The target is NHP2-like protein 1, and the binder is a nanobody.

Target sequence: MLQTDDVNPKAYPLADAQLTKTIMDLVQQGCSYKQLRKGANEATKMLNRGMAEFIVMAADAEPLEIILHLPLLCEDKNVPYVFVRSKQSLGRACGVSRPVIACSVVIKEGSQLKPQIQAVQLAIERLLI

Starting nanobody sequence: QVQLVESGGGLVQAGGSLRLSCAASGFTNNRRITHWYRQAPGKEREWVAAIAISSGRTHYADSVKGRFTISRDNAKNTVYLQMNSLKPEDTAVYYCNVDDLSDSGVLYDYWGQGTQVTVSA

Here is the predicted structure of the unmutated complex.
């Protein structure tokens, strides 16, 4: 990732700065509430099992192709999905000291995070108009 | 076997319109995103627009927003690019590109042969 405007167009939709902050805060809370699965393989499993609330991906994944099945799977499963710019930042939000290229906020019955999850899902849907 | 065939290119004057088609065959599901790219001589290939086949969601490069419309007809397995208010800067070979998620979970990347669009001043 060399320039802010040089994002691969296949990393769509891309969250703006404000939505990115909201997503990262929610991912961090999801981790604390044990409602987060980290990694592209875990995200795939959550999607196939119908357990994903939404999927967050990093646009600077290298190569990007290793996560490009996730948008297609999300479209098939009608699950909201979004890219953020930085795998390093996503890793920090996930509570790890390494980059994270994809993660899933997962369904938990009775979750305290439900209003925030729904707000993010709505915000993602508005990006896709 | 998978085939992508672009058509609809040609010569048009600035301000004019063209409609490109990408006819697809050999796919077994709708887990695809179809992109249009373009490449002018001596320049790098530039992404233009995309449509998700299952949902119909679209996305455009800033340089074409408001002038180009991507659409699909799933009954014909065809994606269209309606290009209006054409400018000489739109002159390029236009390529159809498909990302396909197979039933086995493998991502495949397919390209068409390209169709020439020339916009004269």
């Amino acid at each position: 990732m060399l320039q802010t405007d040089d994002v691969n167009p296949k990393a769509y939709p891309l969250a703006d700065a404000q939505l990115t902050k909201t997503i990262m805060d929610l991912v961090q809370q999801g981790c604390s509430y044990k409602q987060l699965r980290k990694g592209a393989n875990e995200a795939t499993k959550m999607l196939n099992r119908g357990m994903a609330e939404f999927i967050v991906m990093a646009a600077d994944a290298e190569p990007l192709e290793i996560i490009l099945h996730l948008p297609l799977l999300c479209e098939d499963k009608n699950v909201p999905y979004v890219f953020v710019r930085s795998k390093q930042s996503l890793g920090r939000a996930c509570g790890v000291s390494r980059p994270v290229i994809a993660c899933s906020v997962v369904i938990k019955e009775g979750s305290q995070l439900k209003p925030q999850i729904q707000a993010v899902q709505l915000a993602i849907e508005r990006l896709l108009i | 076997q998978v085939q992508l065939v672009e058509s609809g290119g040609g010569l048009v004057q600035a301000g004019g319109s063209l409609r490109l088609s990408c006819a697809a065959s050999g796919f077994t599901n709708n887990r695809r995103i179809t992109h249009w790219y373009r490449q002018a001589p001596g320049k790098e290939r530039e992404w233009v627009a995309a449509i998700a086949i299952s949902s119909g969601r679209t996305h455009y490069a800033d340089s074409v927003k408001g002038r180009f419309t991507i659409s699909r007809d799933n009954a014909k397995n065809t994606v269209y690019l309606q290009m209006n208010s054409l400018k000489p800067e739109d002159t390029a070979v236009y390529y159809c590109n498909v990302d396909d998620l197979s039933d086995s979970g493998v991502l495949y990347d397919y390209w068409g042969q390209g169709t020439q669009v020339t916009v004269s001043a």

No experimental measurements stand behind what follows; the structures and the binding effects alike are computational predictions.

## T58S

The first design carries a single mutation, T58S, in CDR2 of the nanobody. Judged against the starting design, T58S confers no change in predicted binding to the target, so the start remains the incumbent. Thr58 sits at the margin of the interface, in only slight contact with the target's Tyr12, and Ser58 keeps that same marginal contact. The swap removes one methyl group and keeps the hydroxyl, and with so little contact at stake, a neutral result is what one would expect.

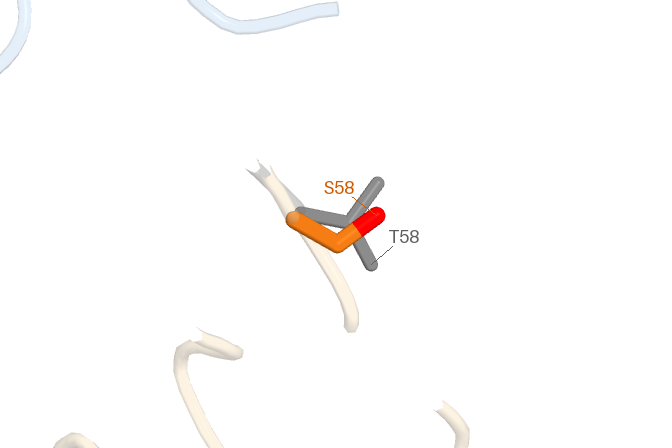
Close-up of T58S, with the old side chain in gray, the new one in orange and target residues in blue; here no target residue is close enough to be drawn. Each close-up shows one of several predicted models, with close polar atoms joined by dashes; a bond that most other predictions lack is treated as absent in the text.

## I33L

This design changes Ile33, in CDR1, to leucine: I33L. The mutation appears detrimental to predicted binding, and the starting design stays the incumbent. Ile33 packs against the target's Leu72, whereas Leu33 only grazes it. The nanobody's Arg57 picks up some packing on the target's Glu75, but this does not offset the loss in the prediction. Both side chains are greasy and equal in size, so the likely problem is shape: leucine branches at a different point and seems to fill this spot less well.

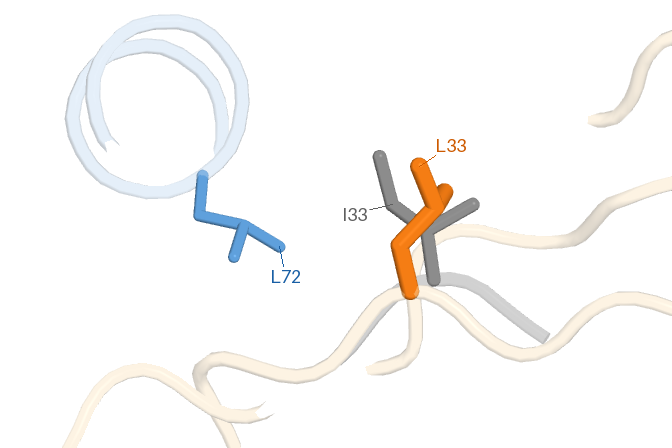
Close-up of I33L beside the target's Leu72.

## I33R

The same CDR1 position now receives a long, charged side chain: I33R. The I33R variant is predicted to bind more strongly than the starting design, and it becomes the new incumbent. Where Ile33 touches only Leu72, Arg33 hydrogen-bonds to the target's backbone at Lys10 and Tyr12 and to the Tyr12 side chain, while packing on Tyr12, Pro71 and Leu72. Around it, the nanobody's His35 and Ala50 also come to rest on Tyr12, and Arg57 gains a hydrogen bond to the target's Asn78. Arginine plausibly helps because it is long and polar enough to make hydrogen bonds that isoleucine cannot.

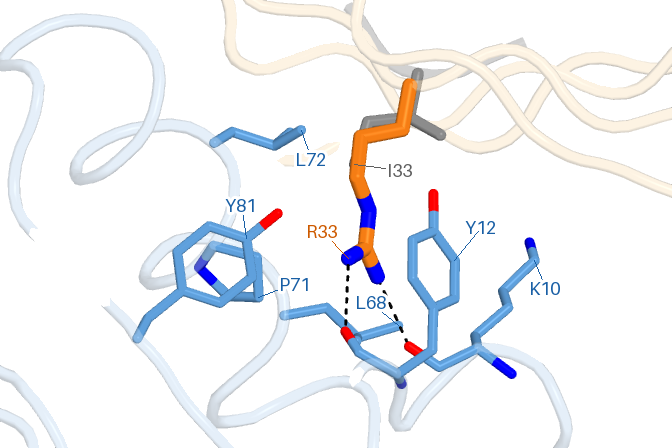
Close-up of I33R with the target's Lys10, Tyr12, Leu68, Pro71, Leu72 and Tyr81.

## R33L, A52F, H59M and D99E

Four mutations arrive together: R33L in CDR1, A52F and H59M in CDR2, and D99E in CDR3. Judged against the incumbent, the combination confers diminished predicted binding to the target, and the incumbent is kept. Leu33 loses every hydrogen bond made by Arg33 and merely brushes Leu72. The other three hold on to their partners: Phe52 packs on the target's Glu75 and adds Leu72, Met59 still covers Tyr12, and Glu99 keeps the salt bridge with Lys10, though not the packing. The nanobody also shifts, and His35 and Trp47 come away from Lys10, Tyr12 and Pro9. The lost hydrogen bonds at position 33 may well contribute, but the shares of the four cannot be separated.

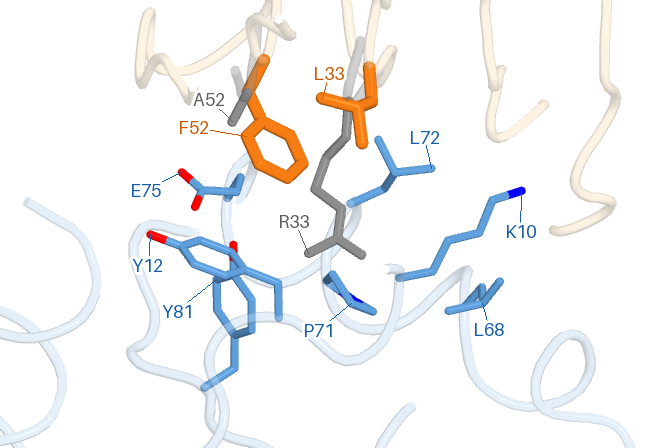
Close-up of R33L and A52F with the target's Lys10, Tyr12, Leu68, Pro71, Leu72, Glu75 and Tyr81.

## R33Q, S54N, H59F and L107P

The next design combines R33Q in CDR1, S54N and H59F in CDR2, and L107P in CDR3. Together they appear strongly detrimental to predicted binding, and the incumbent stands. In the incumbent, Arg33 holds Lys10 and Tyr12, His59 packs on Tyr12, Leu107 packs on the target's Leu68, and Ser54 sits loosely near Glu75 and Asp76. For the variant, the model settles on no reliable way of docking, so there are no new contacts to interpret. Proline restricts the backbone and could disturb the CDR3 loop, but nothing here isolates it from the other three.

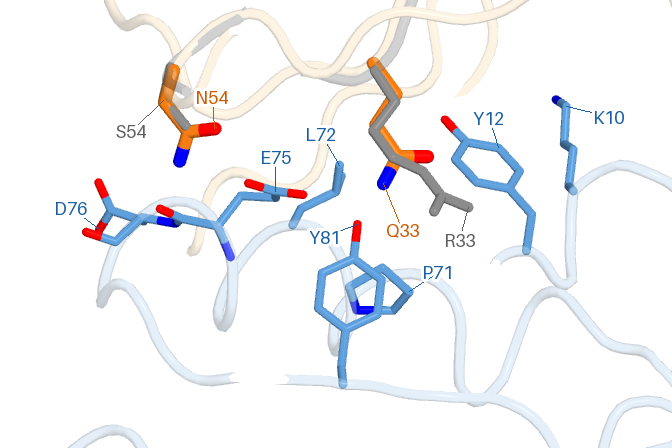
Close-up of R33Q and S54N, the variant laid onto the earlier design's pose, with the target's Lys10, Tyr12, Pro71, Leu72, Glu75, Asp76 and Tyr81.

## R31N, R33F, I51V and N97W

Here two CDR1 arginines change at once, R31N and R33F, along with I51V in CDR2 and N97W in CDR3. This variant is predicted to bind much more weakly than the incumbent, which is carried forward. Before the change, Arg31 forms a salt bridge with the target's Asp76, Arg33 hydrogen-bonds at Lys10 and Tyr12, Asn97 hydrogen-bonds to Lys10, and Ile51 lies at the fringe near Tyr12. Once again the prediction offers no dependable bound arrangement. Losing two positive charges beside an acidic patch is a plausible cause, though the four mutations remain entangled.

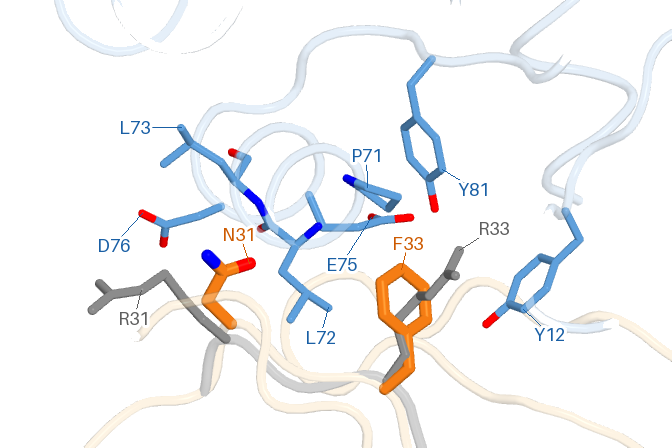
Close-up of R33F and R31N, the variant laid onto the earlier design's pose, with the target's Tyr12, Pro71, Leu72, Leu73, Glu75, Asp76 and Tyr81.

## I51L, S55K, R57K and L101P

This set places three mutations in CDR2, I51L, S55K and R57K, and one in CDR3, L101P. Judged against the incumbent, it confers severely diminished predicted binding, and the incumbent is unchanged. Arg57 had been doing a good deal: salt bridges with the target's Glu75 and Glu125, a hydrogen bond to Asn78, and packing on Leu128. Ser55 hydrogen-bonds to Glu75, and Leu101 packs among His69, Leu72 and Leu73. No trustworthy pose emerges for the variant. Replacing Leu101 with the smaller proline should cost greasy contact, yet the design cannot show which mutation does the damage.

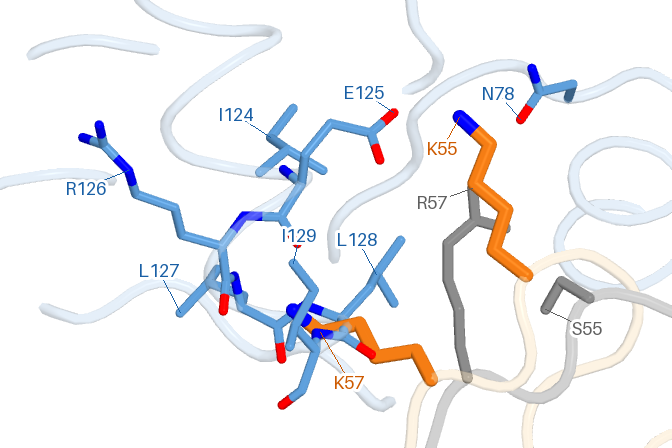
Close-up of R57K and S55K, the variant laid onto the earlier design's pose, with the target's Asn78 and residues Ile124 to Ile129.

## D99M

A single CDR3 mutation, D99M, exchanges an acid for a greasy side chain. It appears detrimental to predicted binding, and the incumbent remains. Asp99 both packs on the target's Lys10 and forms a salt bridge with it. Met99 still packs on Lys10 and reaches Leu68 and Leu72 as well, but it has no charge to pair with the lysine, which probably explains the loss. Nearby, Arg33 gains a hydrogen bond to the target's Tyr81 but leaves Pro71, His35 leaves Tyr12, and Arg57 drops its hydrogen bond to Asn78.

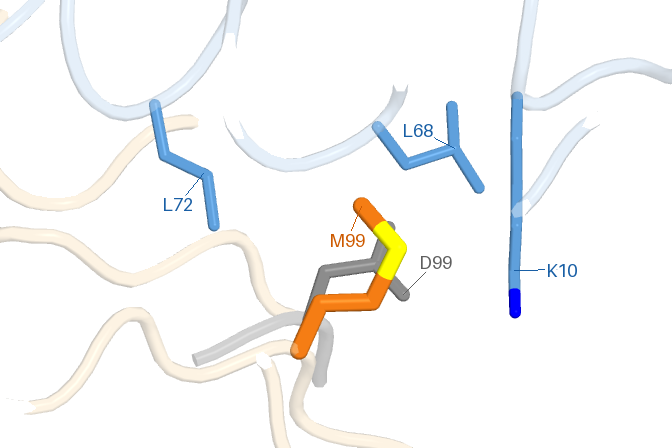
Close-up of D99M with the target's Lys10, Leu68 and Leu72.

## D109E

The other CDR3 acid facing Lys10 is now lengthened by one carbon: D109E. The D109E variant is predicted to bind on par with the incumbent, which is retained. Asp109 forms a salt bridge with the target's Lys10, and Glu109 forms the same one. The charge is preserved, and the extra length seems to be easily absorbed.

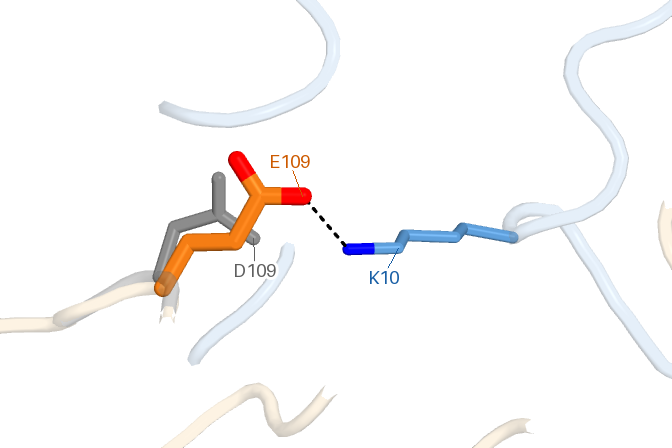
Close-up of D109E with the target's Lys10.

## D99R

Back at position 99 in CDR3, D99R reverses the charge. Judged against the incumbent, D99R confers severely diminished predicted binding to the target, and the incumbent holds its place. The salt bridge between Asp99 and Lys10 disappears, and the nanobody docks differently, with Arg99 hydrogen-bonding to the target's backbone at Ile129. Two positive charges repel, so an arginine facing Lys10 is the likely reason the original arrangement is abandoned.

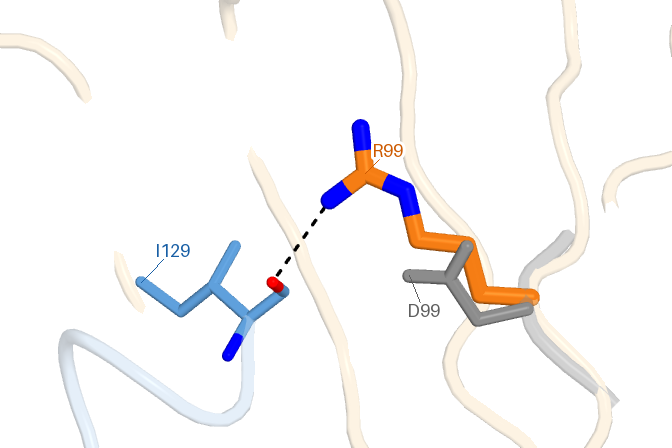
Close-up of D99R, the old binder laid onto the new pose, with the target's Ile129.

## D100S

The neighboring CDR3 residue is tested next, with D100S. The mutation appears inconsequential for predicted binding, and the incumbent goes forward unaltered. Asp100 has only a glancing contact with the target's Leu72, and so does Ser100. Unlike Asp99, this aspartate has no charged partner on the target, so removing its charge apparently costs little.

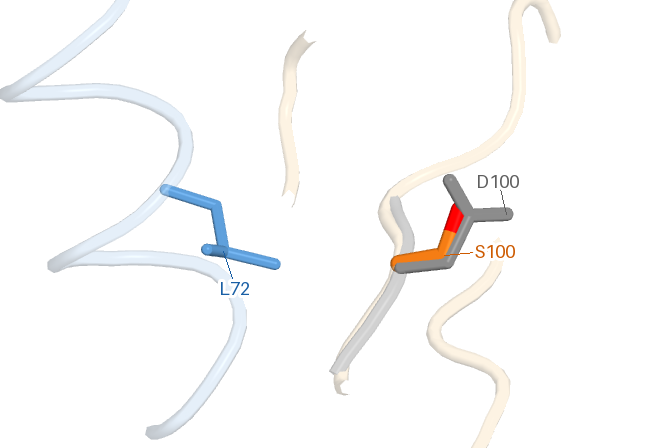
Close-up of D100S beside the target's Leu72.

## R33M

R33M puts a long but uncharged side chain at the CDR1 position, this time on its own. The R33M variant is predicted to bind more weakly than the incumbent, which is kept. Met33 packs on Leu72 but makes none of Arg33's hydrogen bonds to Lys10 and Tyr12. Arg57 gains packing on Glu75 while losing its hydrogen bond to Asn78. Methionine offers greasy surface without arginine's polar, charged end, and that end appears to be what counts here.

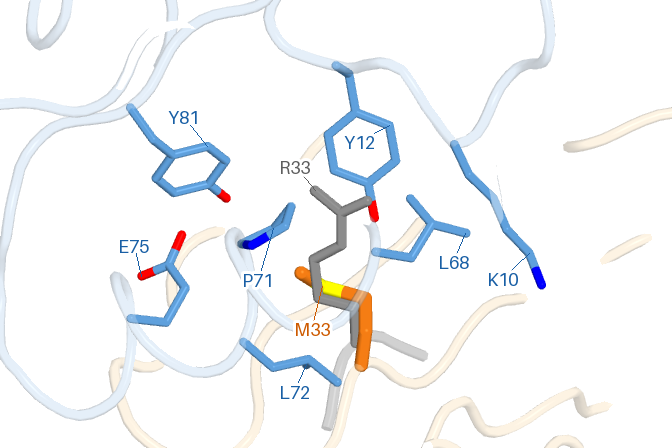
Close-up of R33M with the target's Lys10, Tyr12, Leu68, Pro71, Leu72, Glu75 and Tyr81.

## R33L, A50V, S55N and N97Y

Four mutations are combined again: R33L in CDR1, A50V and S55N in CDR2, and N97Y in CDR3. Judged against the incumbent, they confer severely diminished predicted binding, and the incumbent survives. Two of the new residues look good locally: Asn55 hydrogen-bonds to both the side chain and the backbone of the target's Glu75, and Tyr97 keeps the hydrogen bond to Lys10 while adding packing. However, Leu33 retains only Leu72, Val50 loses Tyr12, and His35 and Trp47 let go of Lys10, Tyr12 and Pro9. The lost polar contacts of Arg33 probably matter, but they cannot be singled out as the cause.

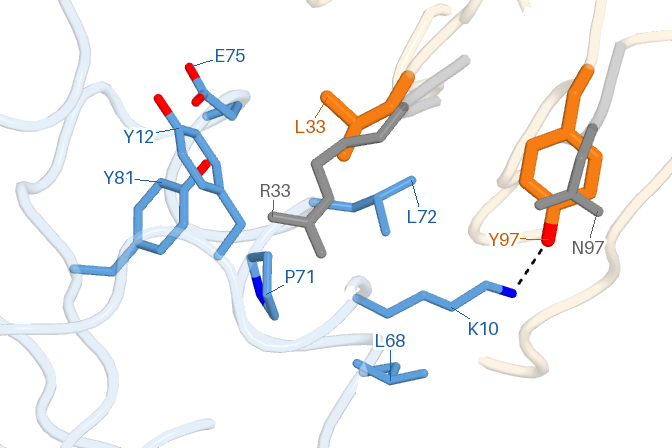
Close-up of R33L and N97Y with the target's Lys10, Tyr12, Leu68, Pro71, Leu72, Glu75 and Tyr81.

## R31Y

R31Y tests the first CDR1 arginine alone. It appears strongly detrimental to predicted binding, and the incumbent stays in place. Tyr31 still packs on the target's Asp76 and hydrogen-bonds to it, but the salt bridge made by Arg31 is gone, since tyrosine is neutral. Arg33 also loses its hydrogen bond to the Tyr12 side chain, and His35 loses its packing there. The missing charge is a reasonable explanation, although the contacts alone do not fully account for so large a drop.

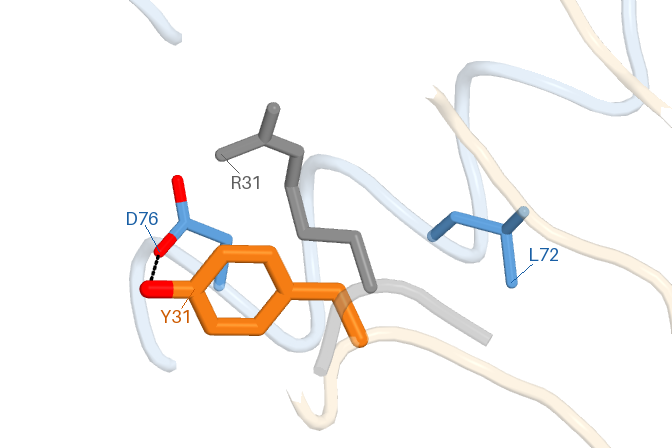
Close-up of R31Y with the target's Leu72 and Asp76.

## D99K

Position 99 in CDR3 is given the other long positive side chain, D99K. This variant is predicted to bind far more weakly than the incumbent, which is retained. The salt bridge with Lys10 is lost, the nanobody adopts a different pose, and Lys99 makes only faint contact with the target's Tyr12, Leu128 and Ile129. Repulsion between two lysines is the simplest reading.

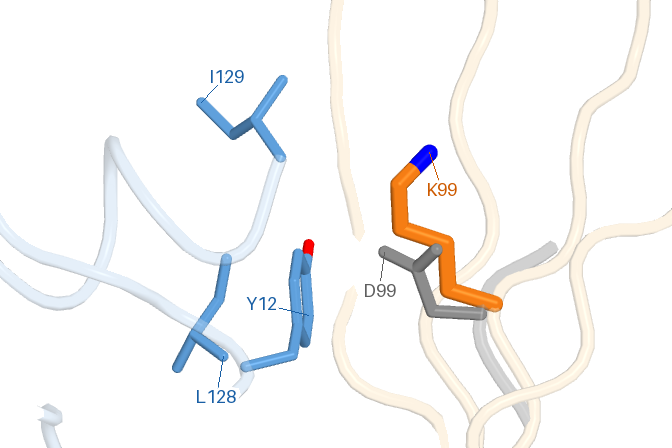
Close-up of D99K, the old binder laid onto the new pose, with the target's Tyr12, Leu128 and Ile129.

## A52T, T58S, L107Y and D109E

This design joins A52T and T58S in CDR2 with L107Y and D109E in CDR3. Judged against the incumbent, the combination confers improved predicted binding to the target, and it becomes the new incumbent. Tyr107 packs on the target's Glu65, Leu68 and His69, where Leu107 reaches only Leu68. Thr52 still packs on Glu75, Ser58 loses a marginal contact, and Glu109 keeps its salt bridge with Lys10 despite lying near the like-charged Glu65. Arg33 trades its hydrogen bonds at Lys10 and Tyr12 for a salt bridge with Glu75 and a hydrogen bond to Tyr81. T58S and D109E are each neutral when tried alone, so the larger aromatic surface of Tyr107 is a plausible contributor, but neither it nor A52T is tested separately.

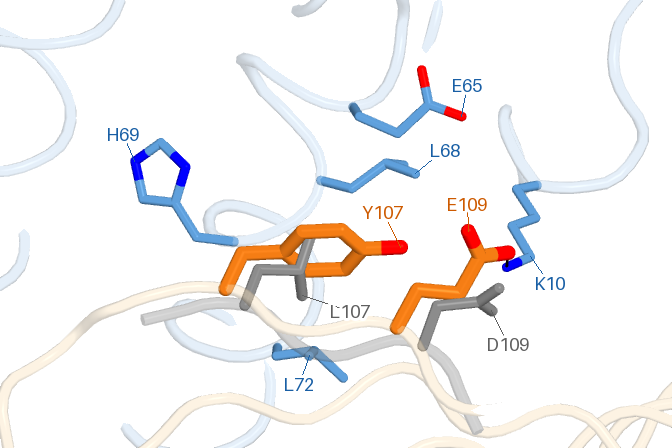
Close-up of L107Y and D109E with the target's Lys10, Glu65, Leu68, His69 and Leu72.

## The final design

The last design is the best overall, and its predicted binding is far better than that of the start. It carries I33R, A52T, T58S, L107Y and D109E.

Final nanobody sequence: QVQLVESGGGLVQAGGSLRLSCAASGFTNNRRRTHWYRQAPGKEREWVAAITISSGRSHYADSVKGRFTISRDNAKNTVYLQMNSLKPEDTAVYYCNVDDLSDSGVYYEYWGQGTQVTVSA

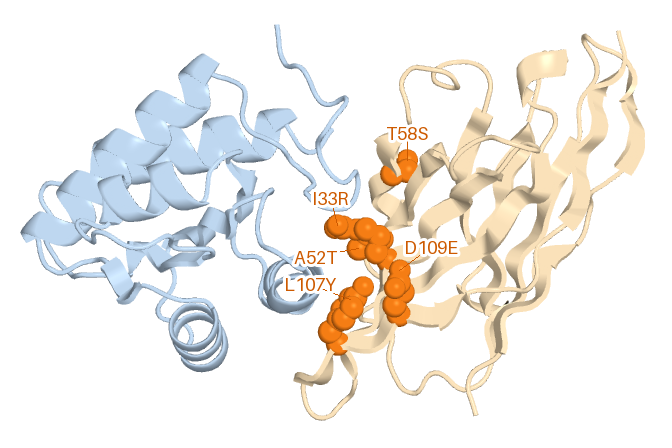
The whole final complex, target in pale blue and binder in pale orange, with the side chains that differ from the start as orange spheres.

## What this target wants from a binder

The predictions favor matching charges first. The target's Lys10 wants an acid opposite it. At position 99, aspartate serves well, methionine is worse, and arginine and lysine are much worse; glutamate appears only within a weaker combination, so it remains open. At position 109, aspartate and glutamate look interchangeable.

The target's acidic Glu75 and Asp76 call for arginines. Arg31 pairs with Asp76, and tyrosine is a poor substitute. At position 33, arginine outperforms isoleucine and methionine in direct comparisons, and leucine falls below even isoleucine. Arg33 changes partners between designs, so its value seems to lie in offering both charge and reach. Arg57 also engages Glu75, but lysine there is tried only in a failing combination.

The target's Leu68, Leu72 and Leu73 favor greasy or aromatic cover from positions 101 and 107. Tyrosine at 107 belongs to the best design, though its own share is unproven. Proline at either position appears only in combinations that fail badly, which is grounds for caution rather than proof. His35, Trp47 and His59 complete the contact around Lys10, Pro9 and Tyr12.

Positions 58 and 100 touch little and tolerate the small changes tried. Above all, the predictions advise against placing a positive charge opposite Lys10, or giving up the arginines that face the acidic patch.